The target was a YecA family protein from Rhodospirillales.

Target sequence: MEGGAGHRARCRGPGGMSKSGANATTTAAKPMLSAGELEAYLRARGRAAPVSCLDGLDGYLTAVLIGPKFIDPQLWLGQLLGERALLATEETREYLAIQAVVHHHNRLSETMAQFPYLYRPQLPTHHAGGLDPIFWSLGFLMATRLAPRAWKSMANPDKPEHATFQALHPLLISTAPIADADIPALAKAILDLREHFKARRNRSMR

Starting minibinder, 71 residues: MSEEEERAEKTVYSYELLIDLFRGKISESEVLKLLSEDPTLREIFNAFAERFIYRFPGKHVEKFKRVLRKE

Folding the sequences together gives this model.
């Protein structure tokens, strides 16, 4: 005796994927860059890209998604991949890079909204043990610079988000490895911060 | 500028120095001079450089090892 739950399609991210241009008799075109290809794309941009690896990208997109201000996707996609990439035609490497970033963004957004008990920051193993926050933290920091005044409320001890920000110190400020046992509390703090900013972020949308 | 804001700016600057060193845009001696003048910048740069050695093996790794040894 089981009631069916309604299925709700997730909102498309900015620049959502359209079908690849392929005819009915051919193999479907590659939908996006692989993880390794996306890292190589980011690294080839040098200092022009705010992140150079996928854990950095996860931190960047986390700040975009949870932050106190809605950020136009053209801004964060353009910063990550270059403004010329925003004009790329289908089947180009630039287009495939956009699709890979948007896919990561949309999966992260879906997890936070619909499956929060599964949410974890994506951190690699540190070579000496534990999980390494350093590039994730940098990516997060780079994204906060898209709206630096909006983020200043975390420094105000009279704001409810201040204590949550302090709890995130091991992930956002420290360079030390994080024990796996500490990740659930950090993931909860990220989700709490997302909730603290929700009303402000919604008001910033036009 | 608060202590947290100052550290955030040094984090970005440390990463930019690391990328410039990796790509050959700045010399080891120039980096060492900058790190000698700022202990916080040195701390952050060394943490990035340590991770770079393990994440991106190749011919550039030796210059990061030399910078770390002189710290």
């Amino acid at each position: 005796m089981e009631g069916g739950a309604g299925h709700r399609a997730r909102c498309r991210g900015p620049g959502g994927m359209s079908k690849s241009g392929a005819n009915a008799t051919t193999t479907a075109a590659k939908p996006m860059l692989s993880a390794g290809e996306l890292e190589a794309y980011l690294r080839a941009r040098g200092r022009a890209a705010p992140v150079s690896c996928l854990d950095g990208l996860d931190g960047y997109l986390t700040a975009v998604l949870i932050g106190p201000k809605f950020i136009d996707p053209q801004l964060w996609l353009g910063q990550l991949l270059g403004e010329r990439a925003l004009l790329a035609t289908e089947e180009t490497r630039e287009y495939l890079a956009i699709q890979a970033v948007v896919h990561h963004h949309n999966r992260l957004s879906e997890t936070m909204a619909q499956f929060p008990y599964l949410y974890r920051p994506q951190l690699p193993t540190h070579h000496a043990g534990g999980l390494d926050p350093i590039f994730w933290s940098l990516g997060f920091l780079m994204a906060t610079r898209l709206a630096p005044r909006a983020w200043k409320s975390m420094a105000n001890p009279d704001k409810p988000e201040h204590a949550t920000f302090q709890a995130l110190h091991p992930l956002l400020i420290s360079t030390a490895p994080i024990a796996d046992a500490d990740i659930p509390a950090l993931a909860k703090a990220i989700l709490d911060l997302r909730e603290h900013f929700k009303a402000r972020r919604n008001r910033s949308m036009r | 500028m608060s202590e947290e804001e100052e550290r955030a700016e040094k984090t970005v600057y440390s990463y930019e120095l690391l990328i410039d060193l990796f790509r050959g845009k700045i010399s080891e001696s120039e980096v060492l001079k900058l790190l000698s003048e700022d202990p916080t910048l040195r701390e952050i740069f060394n943490a990035f450089a340590e991770r770079f050695i393990y994440r991106f093996p190749g011919k550039h790794v030796e210059k990061f090892k030399r910078v770390l040894r002189k710290e």

The site combined helices and loops. On the target, I134, F135, L138, L141 and M142 formed a hydrophobic surface, accompanied by charged residues such as R43, R47, D132 and K152 and by a loop carrying I173 to T175. The binder met it mainly with helices 1 and 3. All structures and outcomes here were computed, and none was checked by experiment.

Round 1 tried E4A+V61T, and predicted binding was essentially unaffected. Binder E4, in helix 1, had only grazed target F165, and alanine made no lasting contact. Position 61, in helix 4, stayed off the target with either side chain. The start remained the working design.

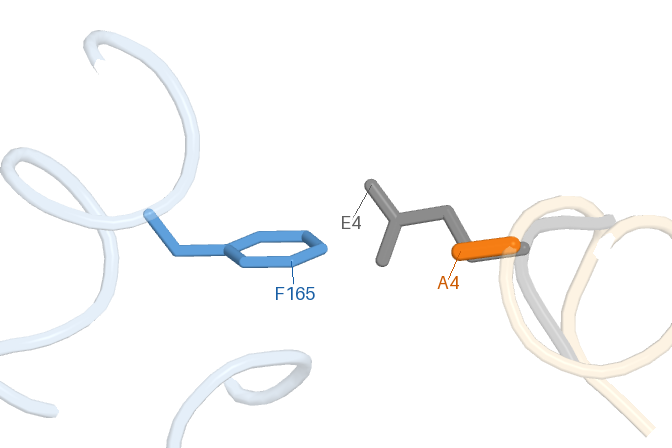
E4A beside target F165, with the old side chain gray, the new one orange and target residues blue. The close-ups each come from a single predicted structure, whose polar contacts are dashed; the text counts only contacts that most of the models share.

Versus the working design, D20S+F48Y in round 2 was predicted to bind worse. In helix 3, tyrosine kept the phenylalanine's contacts with target I134, F135 and L138 and added a hydrogen bond to the I134 backbone. In helix 1, serine gave up the salt bridge to target R47, and binder E16 lost hold of that arginine too. Releasing R47 was a plausible cost, though neither swap was tested alone.

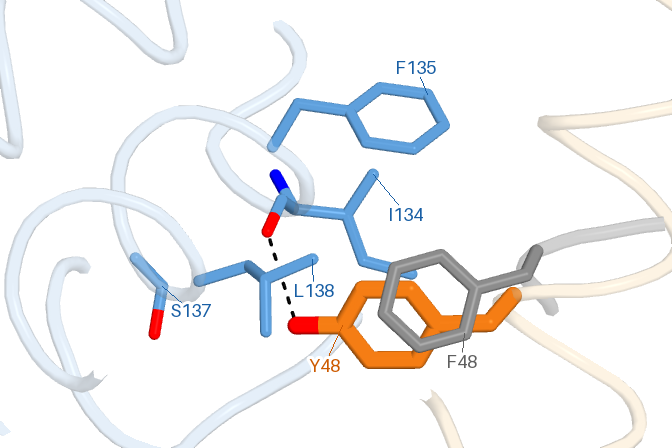
F48Y among target I134, F135, S137 and L138.

Modelled binding with E5Y+R51H, in round 3, worsened sharply. Binder E5 traded its salt bridge with target K152 for a tyrosine resting against A155. In helix 3, histidine hydrogen-bonded to target H126 and D132 but lacked the arginine's salt bridge to D132 and its bond to the T175 backbone. Either lost charge pair could have mattered.

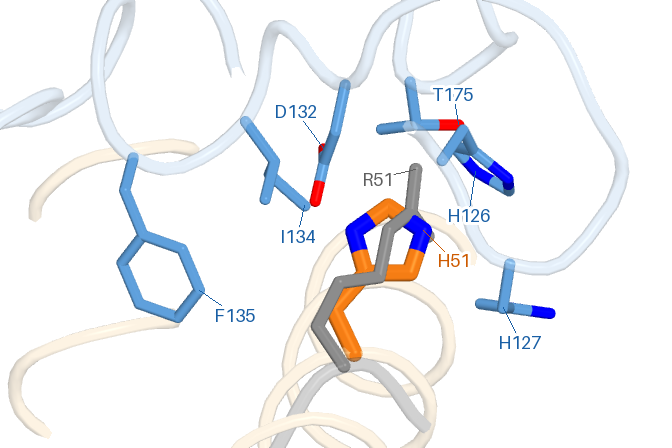
R51H with target H126, D132, I134, F135 and T175.

Round 4 brought E16Q+F48R, and predicted binding suffered badly. The binder could no longer be placed reliably, so there were no new contacts to read. Binder E16 had paired with target R47, while F48 had lain against target I134, F135 and L138. Putting a charge into that greasy patch was probably expensive, and neutralizing the glutamate may have added to it.

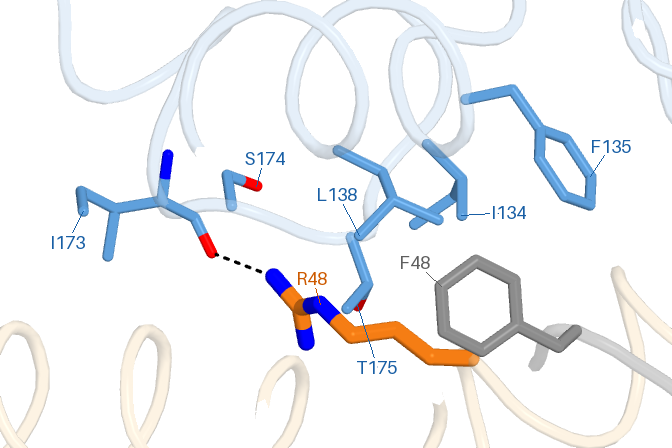
F48R with target I134, F135, L138 and I173 to T175.

Against the working design, F56E in round 5 bound worse in the prediction. This binder loop residue had leaned on target R43, and glutamate formed a salt bridge with it instead, while helix 1 lost contacts with target G46 and L141. An exposed charge pair apparently could not replace an aromatic ring lying against the arginine.

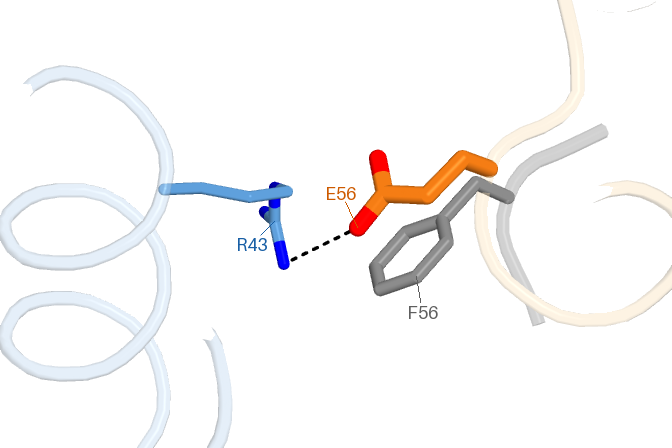
F56E next to target R43.

With R55N in round 6, computed binding held. Binder R55, in helix 3, had formed salt bridges with target E39 and D55 and touched F135, whereas asparagine made no consistent contact. Those bridges seemed worth little on balance, perhaps because water competes well for surface charges. The swap was not kept.

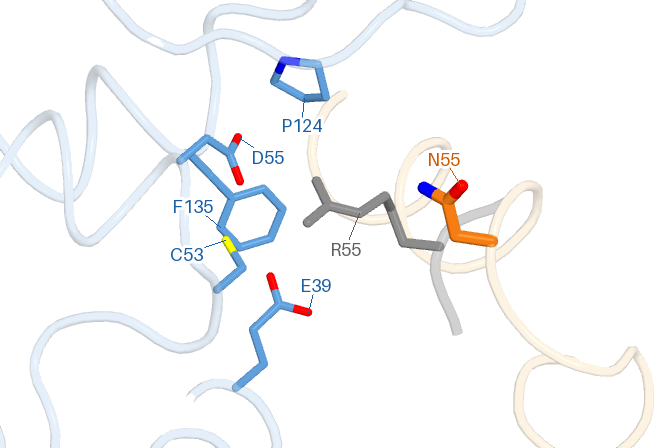
R55N with target E39, C53, D55, P124 and F135.

As for R7K in round 7, predicted binding hardly moved. The helix 1 arginine had skimmed target I173 and T175, and lysine settled against I173. That modest change between long, positive side chains left the working design as it was.

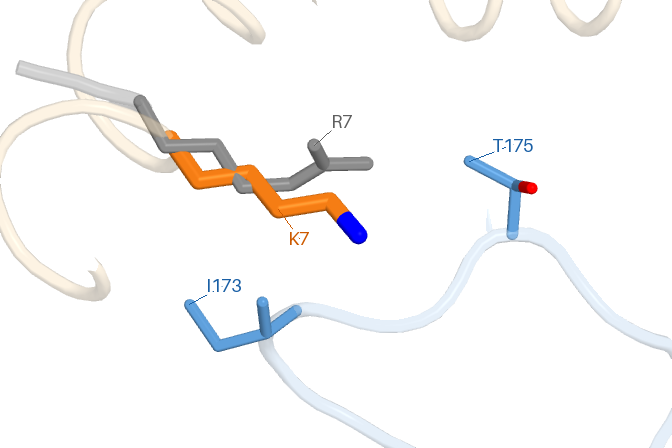
R7K near target I173 and T175.

Compared with the working design, F48S in round 8 was expected to bind far worse. Serine removed the ring that had covered target I134, F135 and L138, and no dependable arrangement of the complex emerged. As a lone swap, it marked binder F48 as a likely hydrophobic anchor.

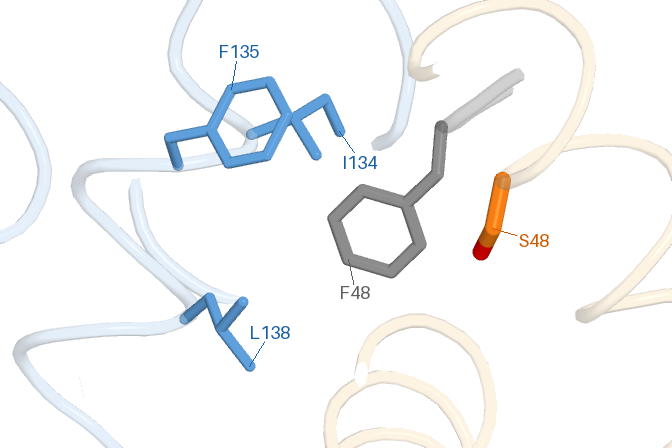
F48S with target I134, F135 and L138.

Predicted binding with A8Y+V12M, in round 9, fell steeply. Both original helix 1 residues had sat against target L141. Tyrosine kept that contact and reached target F165 and I173, while methionine retained target M142 and R145 but left L141. The extra bulk may have crowded a closely fitting helix, though the blame could not be divided.

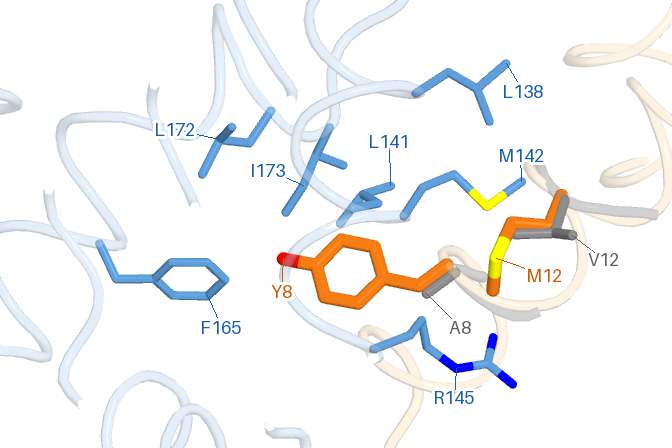
A8Y+V12M with target L141, M142, R145, F165 and I173.

Round 10 tried F52W, and modelled binding improved. Binder F52, in helix 3, had scarcely reached target F135. The larger indole lay against target R43, S52 and F135, presumably filling space that phenylalanine left open, and binder R55 picked up target P124. F52W entered the working design.

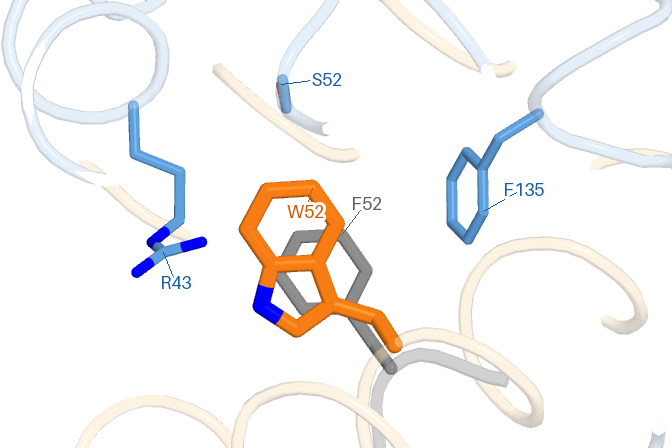
F52W among target R43, S52 and F135.

Versus this new working design, Y54N in round 11 was predicted to bind about equally well. Asparagine preserved the helix 3 contact with target H127 and added a hydrogen bond to it, suggesting that the ring was dispensable. Tyrosine stayed.

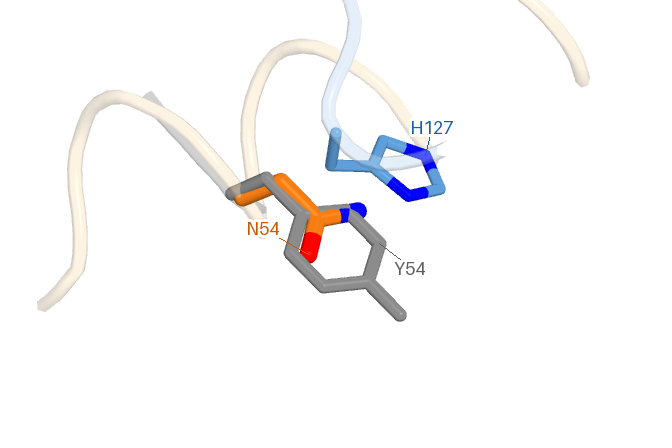
Y54N beside target H127.

Computed binding with E9S+D20E worsened in round 12. Binder position 9 had no persistent partner before or after, and the longer acid at 20 kept the salt bridge to target R47. Helix 1 did lose its contact from V12 to target L141 and a hydrogen bond from R23 to the backbone of target A44, but the contacts gave no clear explanation.

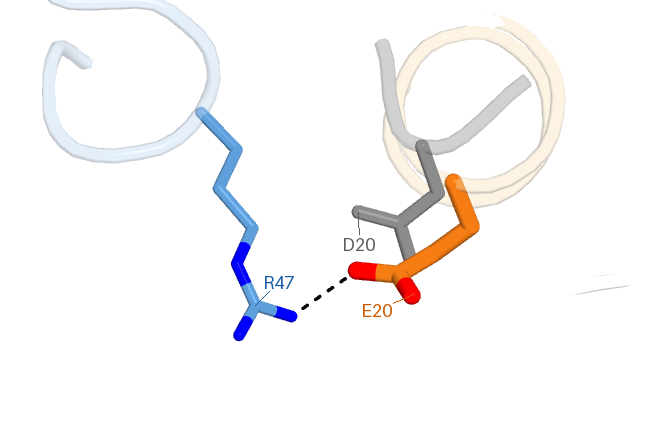
D20E next to target R47.

Round 13 placed F56E in the design carrying W52, and predicted binding suffered heavily. Glutamate again paired with target R43, but binder W52 lost target S52 and binder R55 lost target P124. With both backgrounds agreeing, the ring at 56 looked valuable, possibly also as a support for its neighbors.

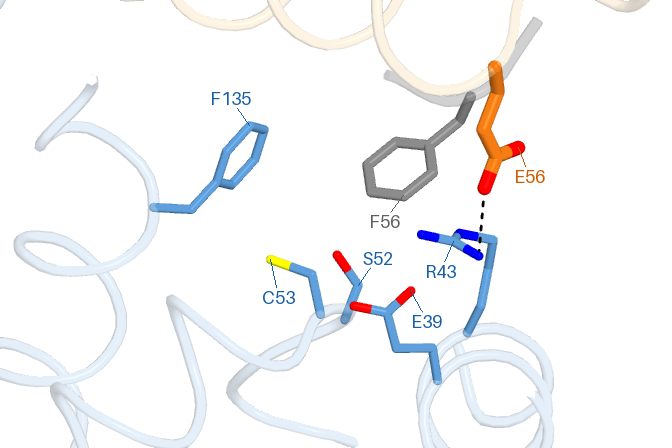
F56E with target E39, R43, S52, C53 and F135.

Relative to the working design, F22K in round 14 bound better in the prediction. Neither side chain at this helix 1 position engaged the target, so the contacts did not account for the gain. Lysine may simply have suited the binder's own surface better. The swap was carried forward.

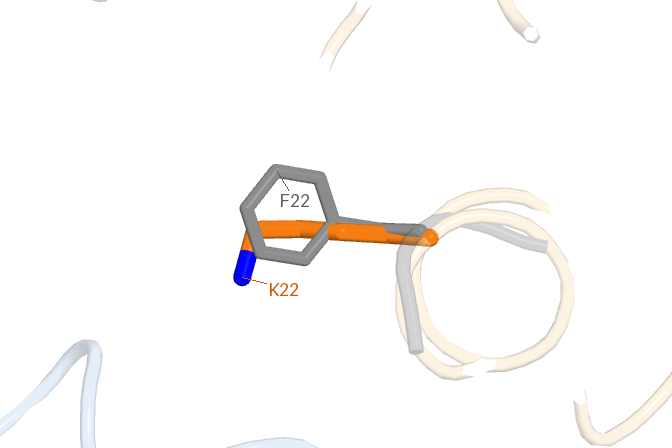
F22K, with no target residue near enough to be drawn.

Modelled binding with W52Y held in round 15. Tyrosine kept the contact with target F135 while letting go of target R43 and S52. Since phenylalanine had only brushed F135, firm contact there may have been what counted at this position. The working design retained tryptophan.

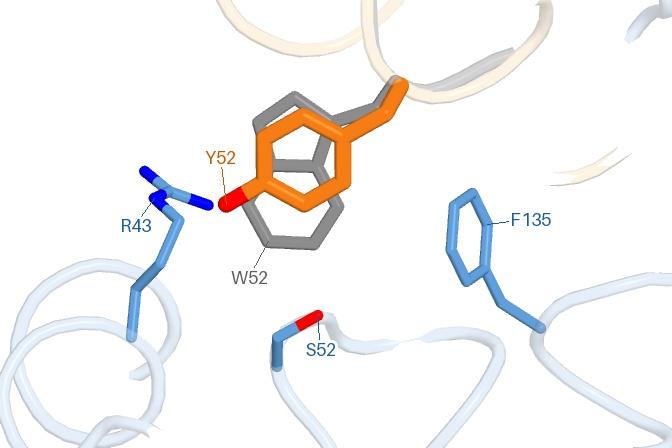
W52Y among target R43, S52 and F135.

Round 16 combined R7W+R23D, and predicted binding improved. Binder R7 had by then been touching target I173 and hydrogen-bonding to its backbone. Tryptophan gave up that bond but spread across target I173, S174 and T175, and binder E4 gained target H169. At binder position 23, arginine had grazed target G46 and R47, and aspartate grazed only G46. Broader coverage of the loop could have helped, as could a negative charge near target R47. The two swaps were adopted together, their shares unknown.

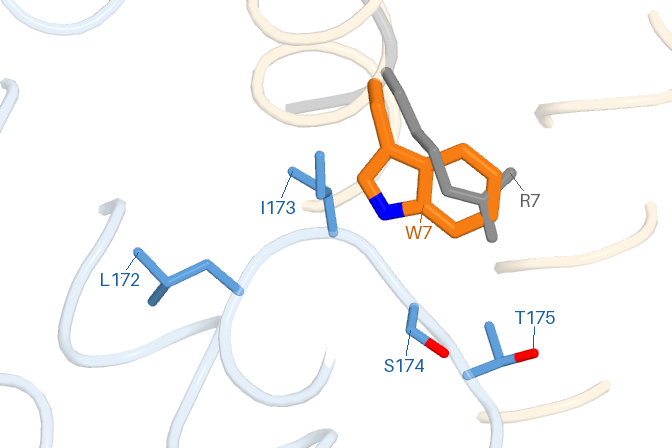
R7W with target L172, I173, S174 and T175.

Versus the working design, E16M in round 17 was expected to bind about as well. Binder E16 had rested on target R47 and, in this background, formed a salt bridge with target R145. Methionine kept R47 and exchanged the bridge for contact with target M142, apparently an even trade. Glutamate remained.

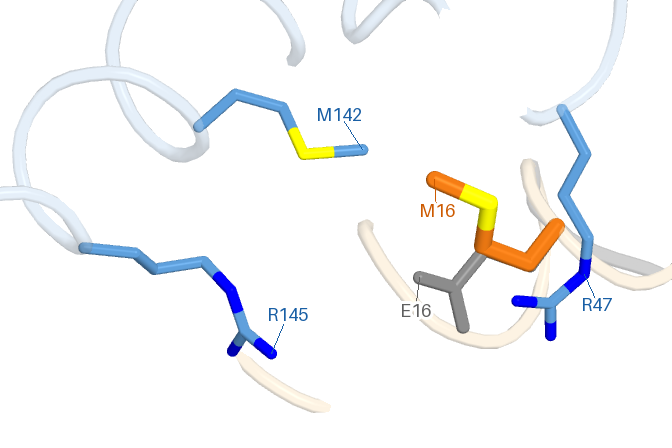
E16M with target R47, M142 and R145.

The best design overall carried R7W+F22K+R23D+F52W and was predicted to bind far better than the start, with a confidently modelled interface.

Final sequence: MSEEEEWAEKTVYSYELLIDLKDGKISESEVLKLLSEDPTLREIFNAFAERWIYRFPGKHVEKFKRVLRKE

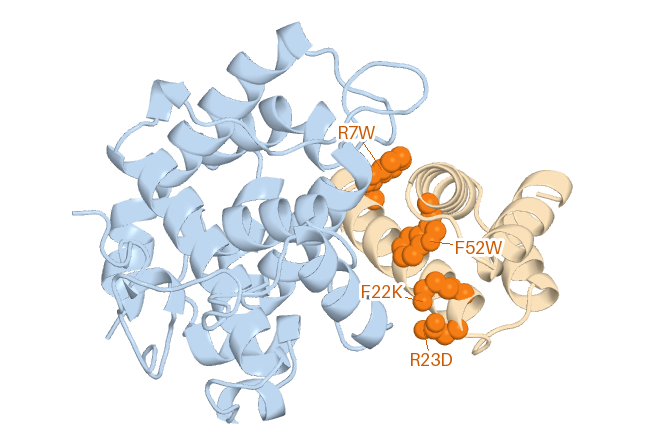
The whole final complex, with the target pale blue, the binder pale orange and side chains that differ from the start as orange spheres.

The predictions favored a binder with aromatic rings in and just after helix 3: F48 on target I134, F135 and L138, tryptophan or tyrosine at 52 against target F135, and F56 on target R43. They also favored lysine over phenylalanine at binder position 22, away from the interface.

On the weaker evidence of paired swaps, they preferred small side chains at binder positions 8 and 12, tryptophan at 7 together with aspartate at 23, and intact salt bridges from binder E5, D20 and R51 to target K152, R47 and D132, respectively. Binder positions 16, 54 and 55 each tolerated a quite different side chain. The changes to avoid, as modelled, were a small polar residue or probably a charge at 48, an acid at 56, and added bulk at 8 and 12 together.